Designing a minibinder against a ParE-like toxin

The target was a bacterial ParE-like toxin domain-containing protein.

Target sequence: MKHTATPRFWAAYDELPAPIKKLADAHFALLKSDPRHPSLHFKKVGSYWSARVGLRFRALAVETDGGFVWFWIGSHADYDRLIK

Starting minibinder sequence: SEERRKWRQGLIKIFVLLENGDIKSAKKEFDKLAKEFKDNPKLQKFLKAFRKAMDKGPKAGIKFLYAFLRQ

This is the structural model for those sequences.
């Protein structure tokens, strides 16, 4: 299962606090090796797929034929506004 | 509304797929969205215009879709 990320995703990632970037890196490594790991909460939400990055952050992807394209990462509060 | 949220998310999905260069998947999603919301005249009018933009190429389609989604 292939995972890629858009330039827009990386721009948002770059604005995250350093501890959250490290957590995101660990979560994406886990996503690739154990996508059903309970800590990820990797699941379909509407037209997107959502994964948790710690308690306060979320990431979003769209599914493709070959995998997932990650296009957004941000706080839980911003996630709620985007999903609504 | 729930319906508006659903088709807006579908449009965002198409946008992301186009930006990633996955034109085949973007077209599949376009067809799915058009069929699912066939009774929504606002969306059908938009999809018709979007298709015309895509005839000029994927970059024109991306620009057209981005302008709509920023609203």
């Amino acid at each position: 299962m292939k995972h890629t990320a858009t330039p827009r995703f990386w721009a948002a990632y770059d604005e995250l606090p350093a501890p959250i970037k490290k957590l995101a890196d660990a979560h994406f490594a886990l996503l690739k090796s154990d996508p059903r790991h309970p800590s990820l909460h990797f699941k379909k939400v509407g037209s997107y797929w959502s994964a948790r990055v710690g308690l306060r952050f979320r990431a979003l992807a769209v599914e493709t034929d070959g995998g997932f394209v990650w296009f957004w990462i941000g706080s839980h509060a911003d996630y709620d506004r985007l999903i609504k | 509304s729930e319906e508006r949220r659903k088709w807006r998310q579908g449009l965002i999905k198409i946008f992301v797929l186009l930006e990633n260069g996955d034109i085949k998947s973007a077209k599949k999603e376009f067809d799915k969205l058009a069929k699912e919301f066939k009774d929504n005249p606002k969306l059908q009018k938009f999809l018709k215009a979007f298709r015309k933009a895509m005839d000029k190429g994927p970059k024109a389609g991306i620009k057209f879709l981005y302008a709509f989604l920023r609203q």

All structures and binding outcomes here came from prediction, and none was measured.

The first step, Y66F, was predicted to leave binding essentially unchanged. Binder Tyr66, in helix 4, only grazed target Arg8, and phenylalanine did the same, so the hydroxyl seemed to contribute little. The starting design remained the parent, the best design so far and the basis for the next mutation.

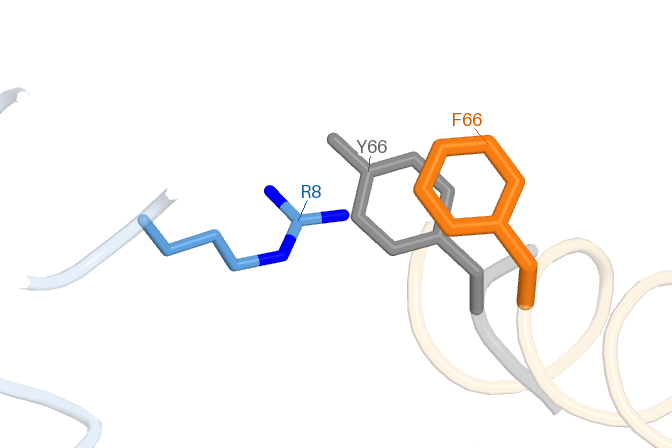
Y66F beside target Arg8, with the old side chain in gray, the new one in orange and target residues in blue. Throughout, dashed lines are the polar contacts of just the one model drawn; the text follows the consensus of the predictions, so the two can differ.

Together, I12L and V16E were predicted to impair binding severely. In the parent's helix 1, Ile12 rested on target Tyr48, and Val16 on target Val62, Val69 and Phe71. The variant could not be placed reliably on the target and was dropped. Burying a charge in that nonpolar patch was the likelier cause, though the mutations were not separated.

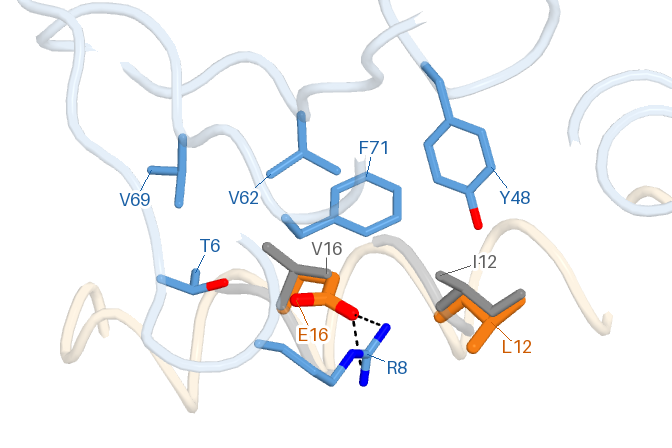
I12L and V16E, with target Tyr48, Val62, Val69 and Phe71.

Q9V impaired predicted binding. Binder Gln9, in helix 1, had hydrogen-bonded to the backbone of target Ser47 and Ile83 while leaning against Tyr48. A valine side chain cannot make such bonds, which may explain why no dependable complex emerged.

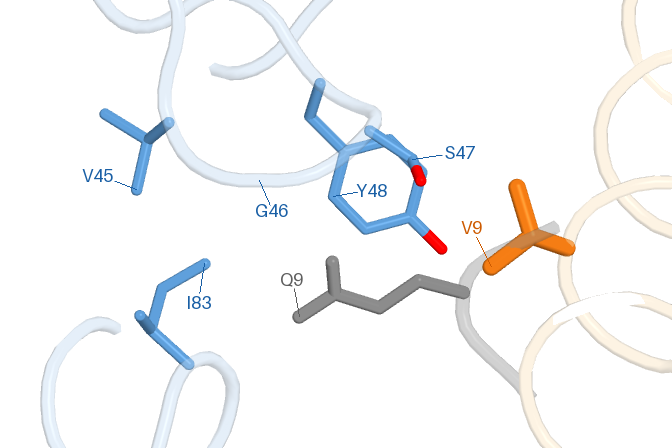
Q9V near target Ser47, Tyr48 and Ile83.

With Q9R, the prediction was for greatly impaired binding, and the binder's placement was again uncertain. Arginine can donate hydrogen bonds, but it is longer than glutamine and charged, so it probably could not reproduce the amide's fit against the target backbone.

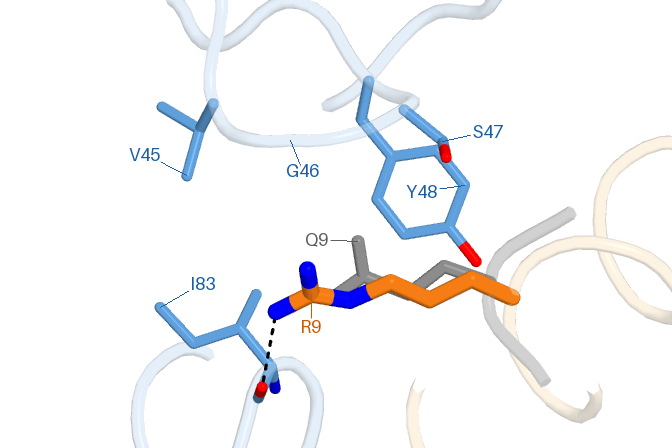
Q9R with target Gly46, Ser47, Tyr48 and Ile83.

The mutation I12T was predicted to improve binding. Threonine kept isoleucine's contact with target Tyr48, and the binder's own Arg8 gained a hydrogen bond to the backbone of target Lys84. The smaller side chain may have let helix 1 settle a little differently. This variant became the parent.

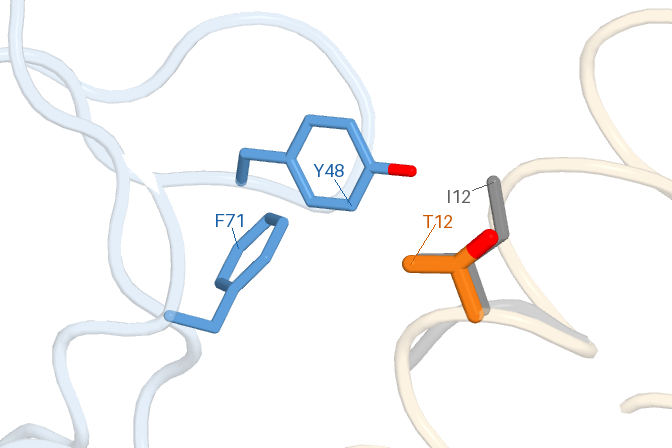
I12T beside target Tyr48 and Phe71.

Pairing F15M with N20E, both in helix 1, impaired binding in the prediction. Binder Phe15 had lain against target Arg8, which methionine scarcely reached, while Glu20 kept asparagine's contact with target Val69 and added Thr6. The binder also lost its Arg8 hydrogen bond, the contact of Leu17 with target Val62, and the salt bridge from Lys28 to target Asp65. This step could not assign the damage to either mutation, and the parent stayed.

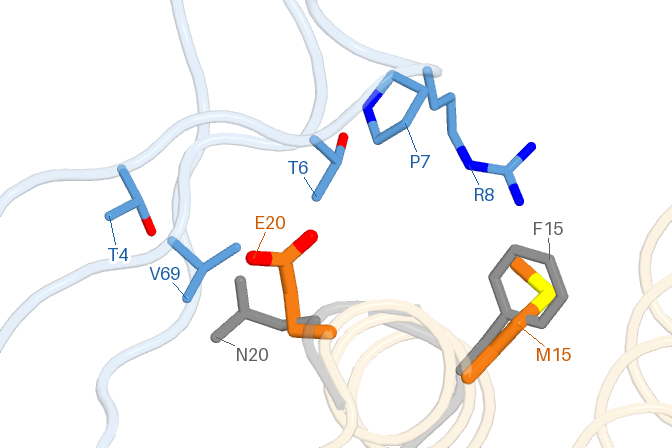
F15M and N20E, with target Thr6, Arg8 and Val69.

Next came Q9I with F15Y, a combination predicted to impair binding sharply. In the parent, Gln9 bonded to the backbone of target Ser47 and Phe15 met target Arg8. The variant gave no trustworthy arrangement in which to examine their replacements.

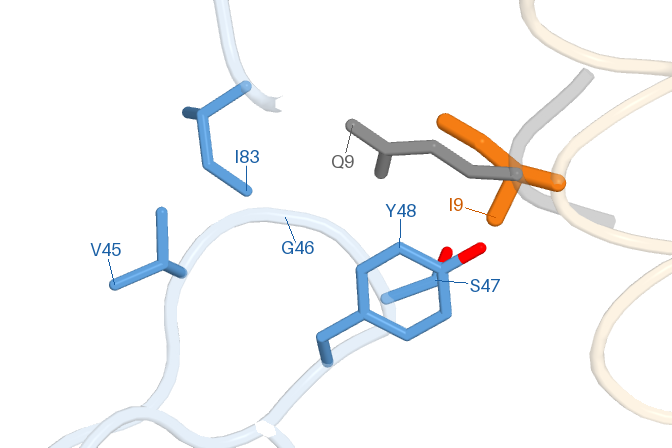
Q9I, one mutation of the pair, near target Ser47, Tyr48 and Ile83.

The charge reversal K13E was expected to impair binding heavily. Binder Lys13, in helix 1, had lain against target Val62, whereas the glutamate variant found no reliable position. Glutamate has a shorter nonpolar stretch to offer that valine, and its charge may have been repelled by nearby target Glu63.

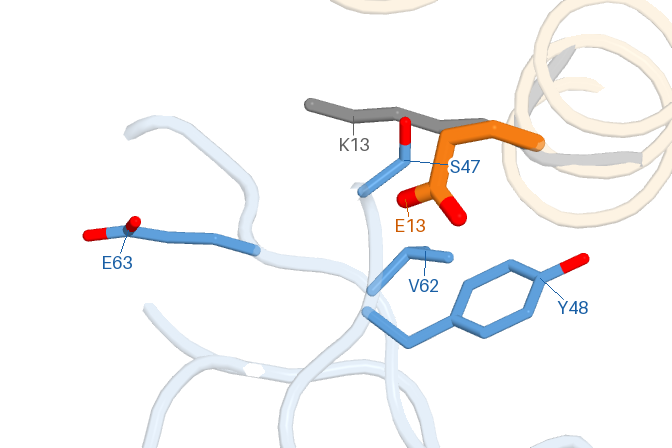
K13E overlaid on the parent's pose, with target Tyr48, Val62 and Glu63.

Q9I alone impaired predicted binding sharply and left the complex ill defined. It was therefore enough to cause a large loss without F15Y, plausibly because isoleucine offered the backbone of target Ser47 no hydrogen-bonding partner.

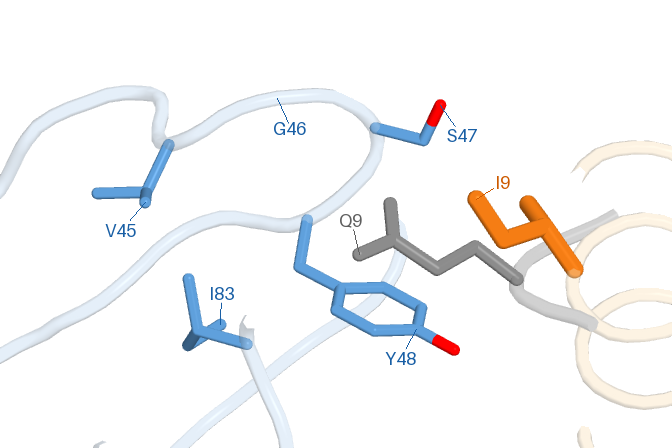
Q9I with target Gly46, Ser47, Tyr48 and Ile83.

When V16I and D22H were made together, predicted binding improved. Binder Ile16 still covered target Val62 and Phe71, though no longer Val69. In the loop after helix 1, His22 settled against target Thr64, which aspartate had only brushed, and binder Ser25 gained a hydrogen bond to the backbone of target Asp65. Removing a negative charge near this acidic stretch of the target may also have helped. The gain came although binder Phe15 and Glu19 let go of target Arg8 and the hydrogen bond to target Lys84 disappeared. Both mutations joined I12T in the new parent.

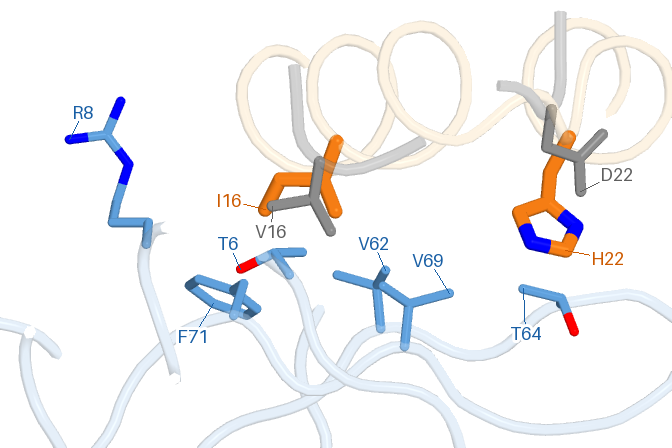
V16I and D22H, with target Val62, Thr64, Val69 and Phe71.

On this parent, Q9V was predicted to impair binding severely. Binder Gln9 had still bonded to the backbone of target Ser47 and rested on Tyr48, and with valine the complex became uncertain. The new contacts around target Thr64 apparently could not make up for the missing amide.

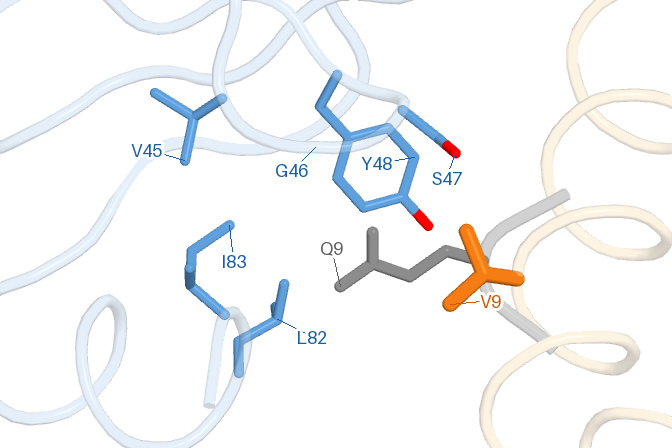
Q9V among target Ser47, Tyr48, Leu82 and Ile83.

For Q9L, computed binding was greatly impaired, with no clear placement of the binder. Leucine is close to glutamine in size and suits a helix better than valine or isoleucine does. Its failure thus pointed to lost hydrogen bonding more than to a weakened helix.

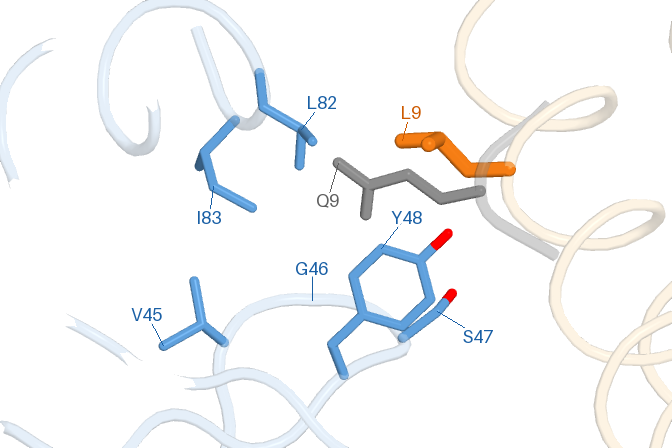
Q9L among target Ser47, Tyr48, Leu82 and Ile83.

The reversion I16V made no appreciable difference to predicted binding. Valine touched target Val62 and Phe71, as isoleucine had, and regained Val69. Either branched nonpolar residue evidently served here, which suggested that D22H had supplied most of the earlier pair's gain. The parent kept Ile16.

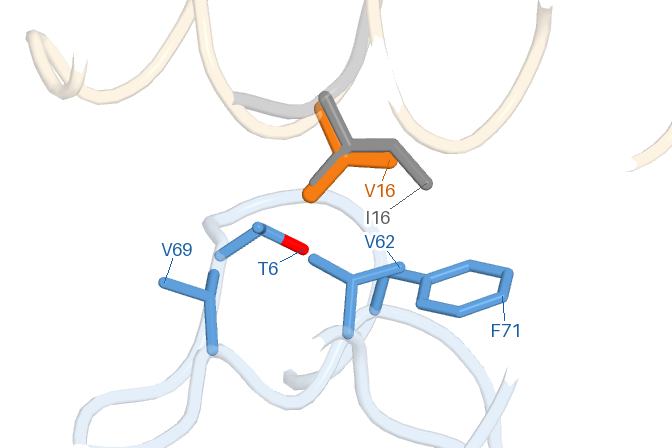
I16V with target Val62, Val69 and Phe71.

In helix 2, E29W was predicted to impair binding. Binder Glu29 had skimmed target Ser47, and tryptophan made only glancing contact with target Lys44 and Glu63. Meanwhile, binder Gln9 lost its bond to target Ser47, and Thr12 came away from target Tyr48. The bulky ring may have shifted the binder, at a cost that outweighed separating the like charges of binder Lys32 and target Lys44.

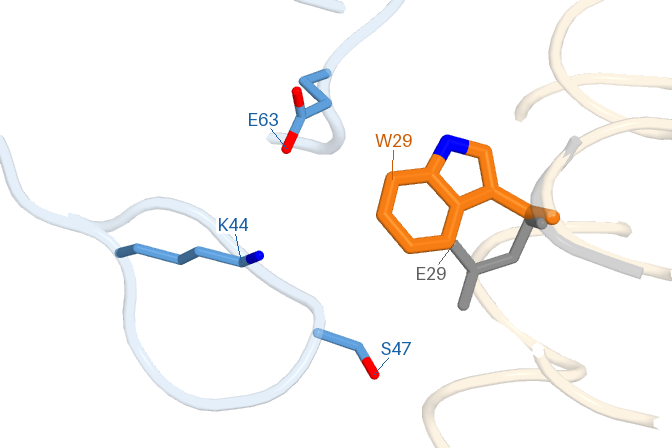
E29W near target Lys44, Ser47 and Glu63.

One residue away, K28Y impaired modelled binding. Binder Lys28 had formed a salt bridge with target Asp65, but the uncharged tyrosine found no lasting partner, and binder Thr12 lost touch with target Tyr48. The charge pair probably helped anchor helix 2.

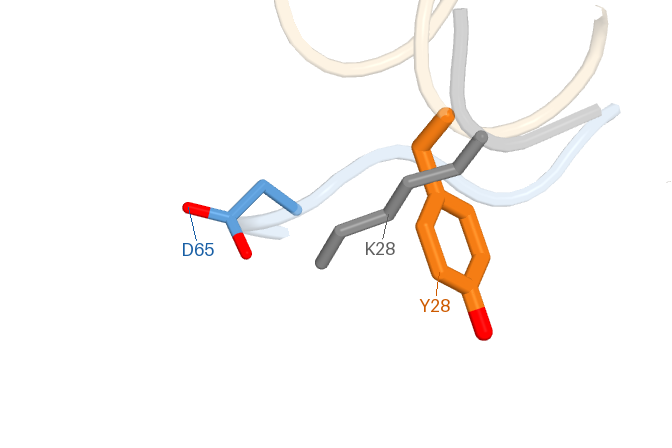
K28Y beside target Asp65.

Combining T12I with S25T left predicted binding about level. Binder Ile12 met target Tyr48 as threonine had. In helix 2, Thr25 gave up serine's hydrogen bond to the backbone of target Asp65 and merely brushed Glu63, Thr64 and Asp65, while binder Glu19 recovered its salt bridge with target Arg8. These changes may have offset one another, and neither mutation was carried forward.

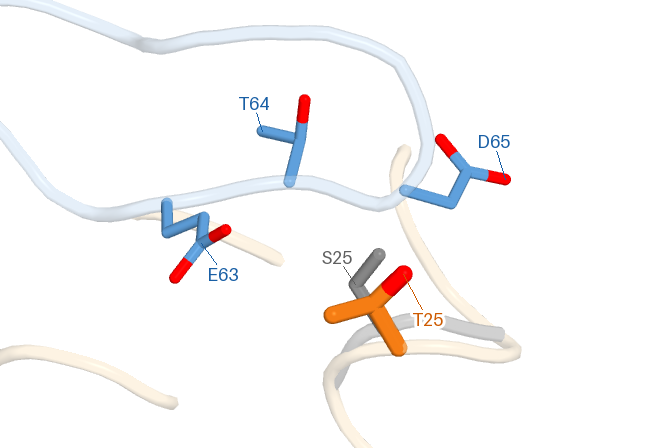
S25T, one mutation of the pair, with target Glu63, Thr64 and Asp65.

L17D was predicted to impair binding drastically. Binder Leu17, in helix 1, had pressed against target Val62, and the aspartate variant yielded no convincing complex. A short, charged side chain was probably a poor match for a nonpolar surface next to target Glu63.

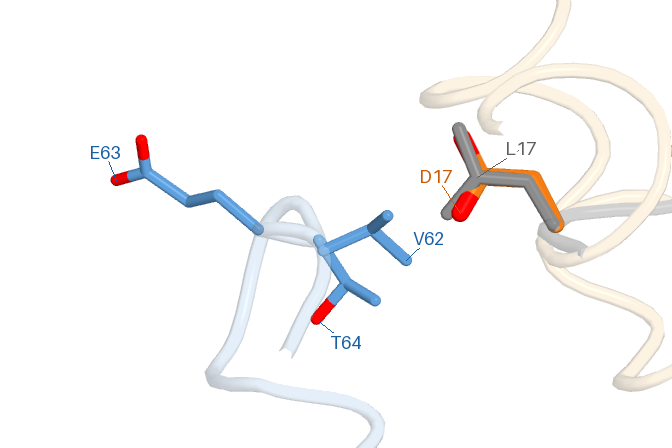
L17D overlaid on the parent's pose, with target Val62, Glu63 and Thr64.

With K28W, predicted binding was strongly impaired. Like tyrosine, tryptophan gave up the salt bridge to target Asp65 and made no consistent contact in its place. Both results suggested that the positive charge mattered, but the contacts did not explain why tryptophan cost more.

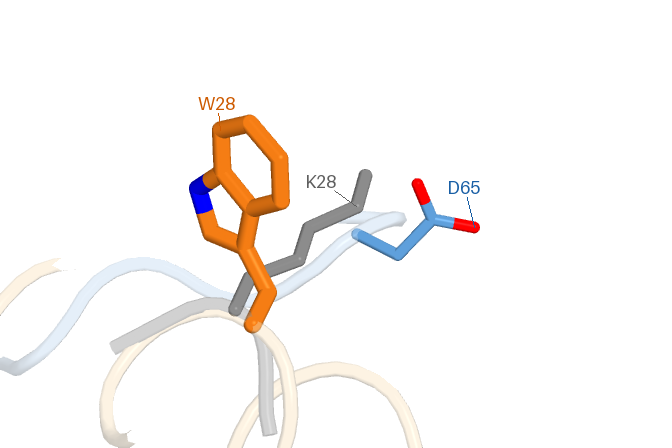
K28W beside target Asp65.

N20E by itself was predicted to improve binding. Binder Asn20 had only grazed target Thr6 and Val69 in this parent, whereas glutamate lay against Thr6, perhaps thanks to its longer reach. That cast suspicion on F15M in the earlier pairing, although the parent had changed in between. The mutation was kept.

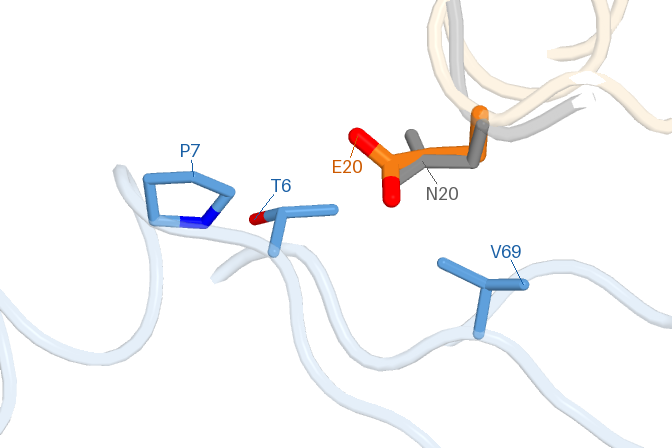
N20E with target Thr6, Pro7 and Val69.

The best design overall carried I12T, V16I, N20E and D22H. It was predicted to bind far better than the starting design, and its interface was modelled with confidence.

Final minibinder sequence: SEERRKWRQGLTKIFILLEEGHIKSAKKEFDKLAKEFKDNPKLQKFLKAFRKAMDKGPKAGIKFLYAFLRQ

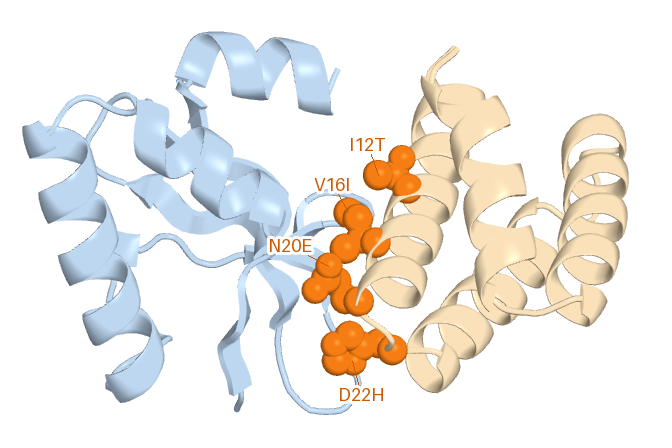
The whole final complex, with the target in pale blue, the binder in pale orange and the side chains that differ from the start as orange spheres.

For this target, the predictions favored an interface carried by binder helix 1. Position 9 called for glutamine, whose amide reached the backbone of target Ser47 and Ile83; valine, isoleucine, leucine and arginine all fared worse. Binder Lys13, Leu17 and either valine or isoleucine at position 16 covered the nonpolar patch around target Val62 and Phe71. Threonine at position 12 suited target Tyr48, though isoleucine was workable, and glutamate at position 20 suited target Thr6 in the final setting.

Beyond that helix, the predictions favored binder His22 against target Thr64, and a positive Lys28 paired with target Asp65, whose backbone also bonded to binder Ser25. They argued against acidic residues at binder positions 13 and 17, and probably 16, and against large aromatic rings at positions 28 and 29.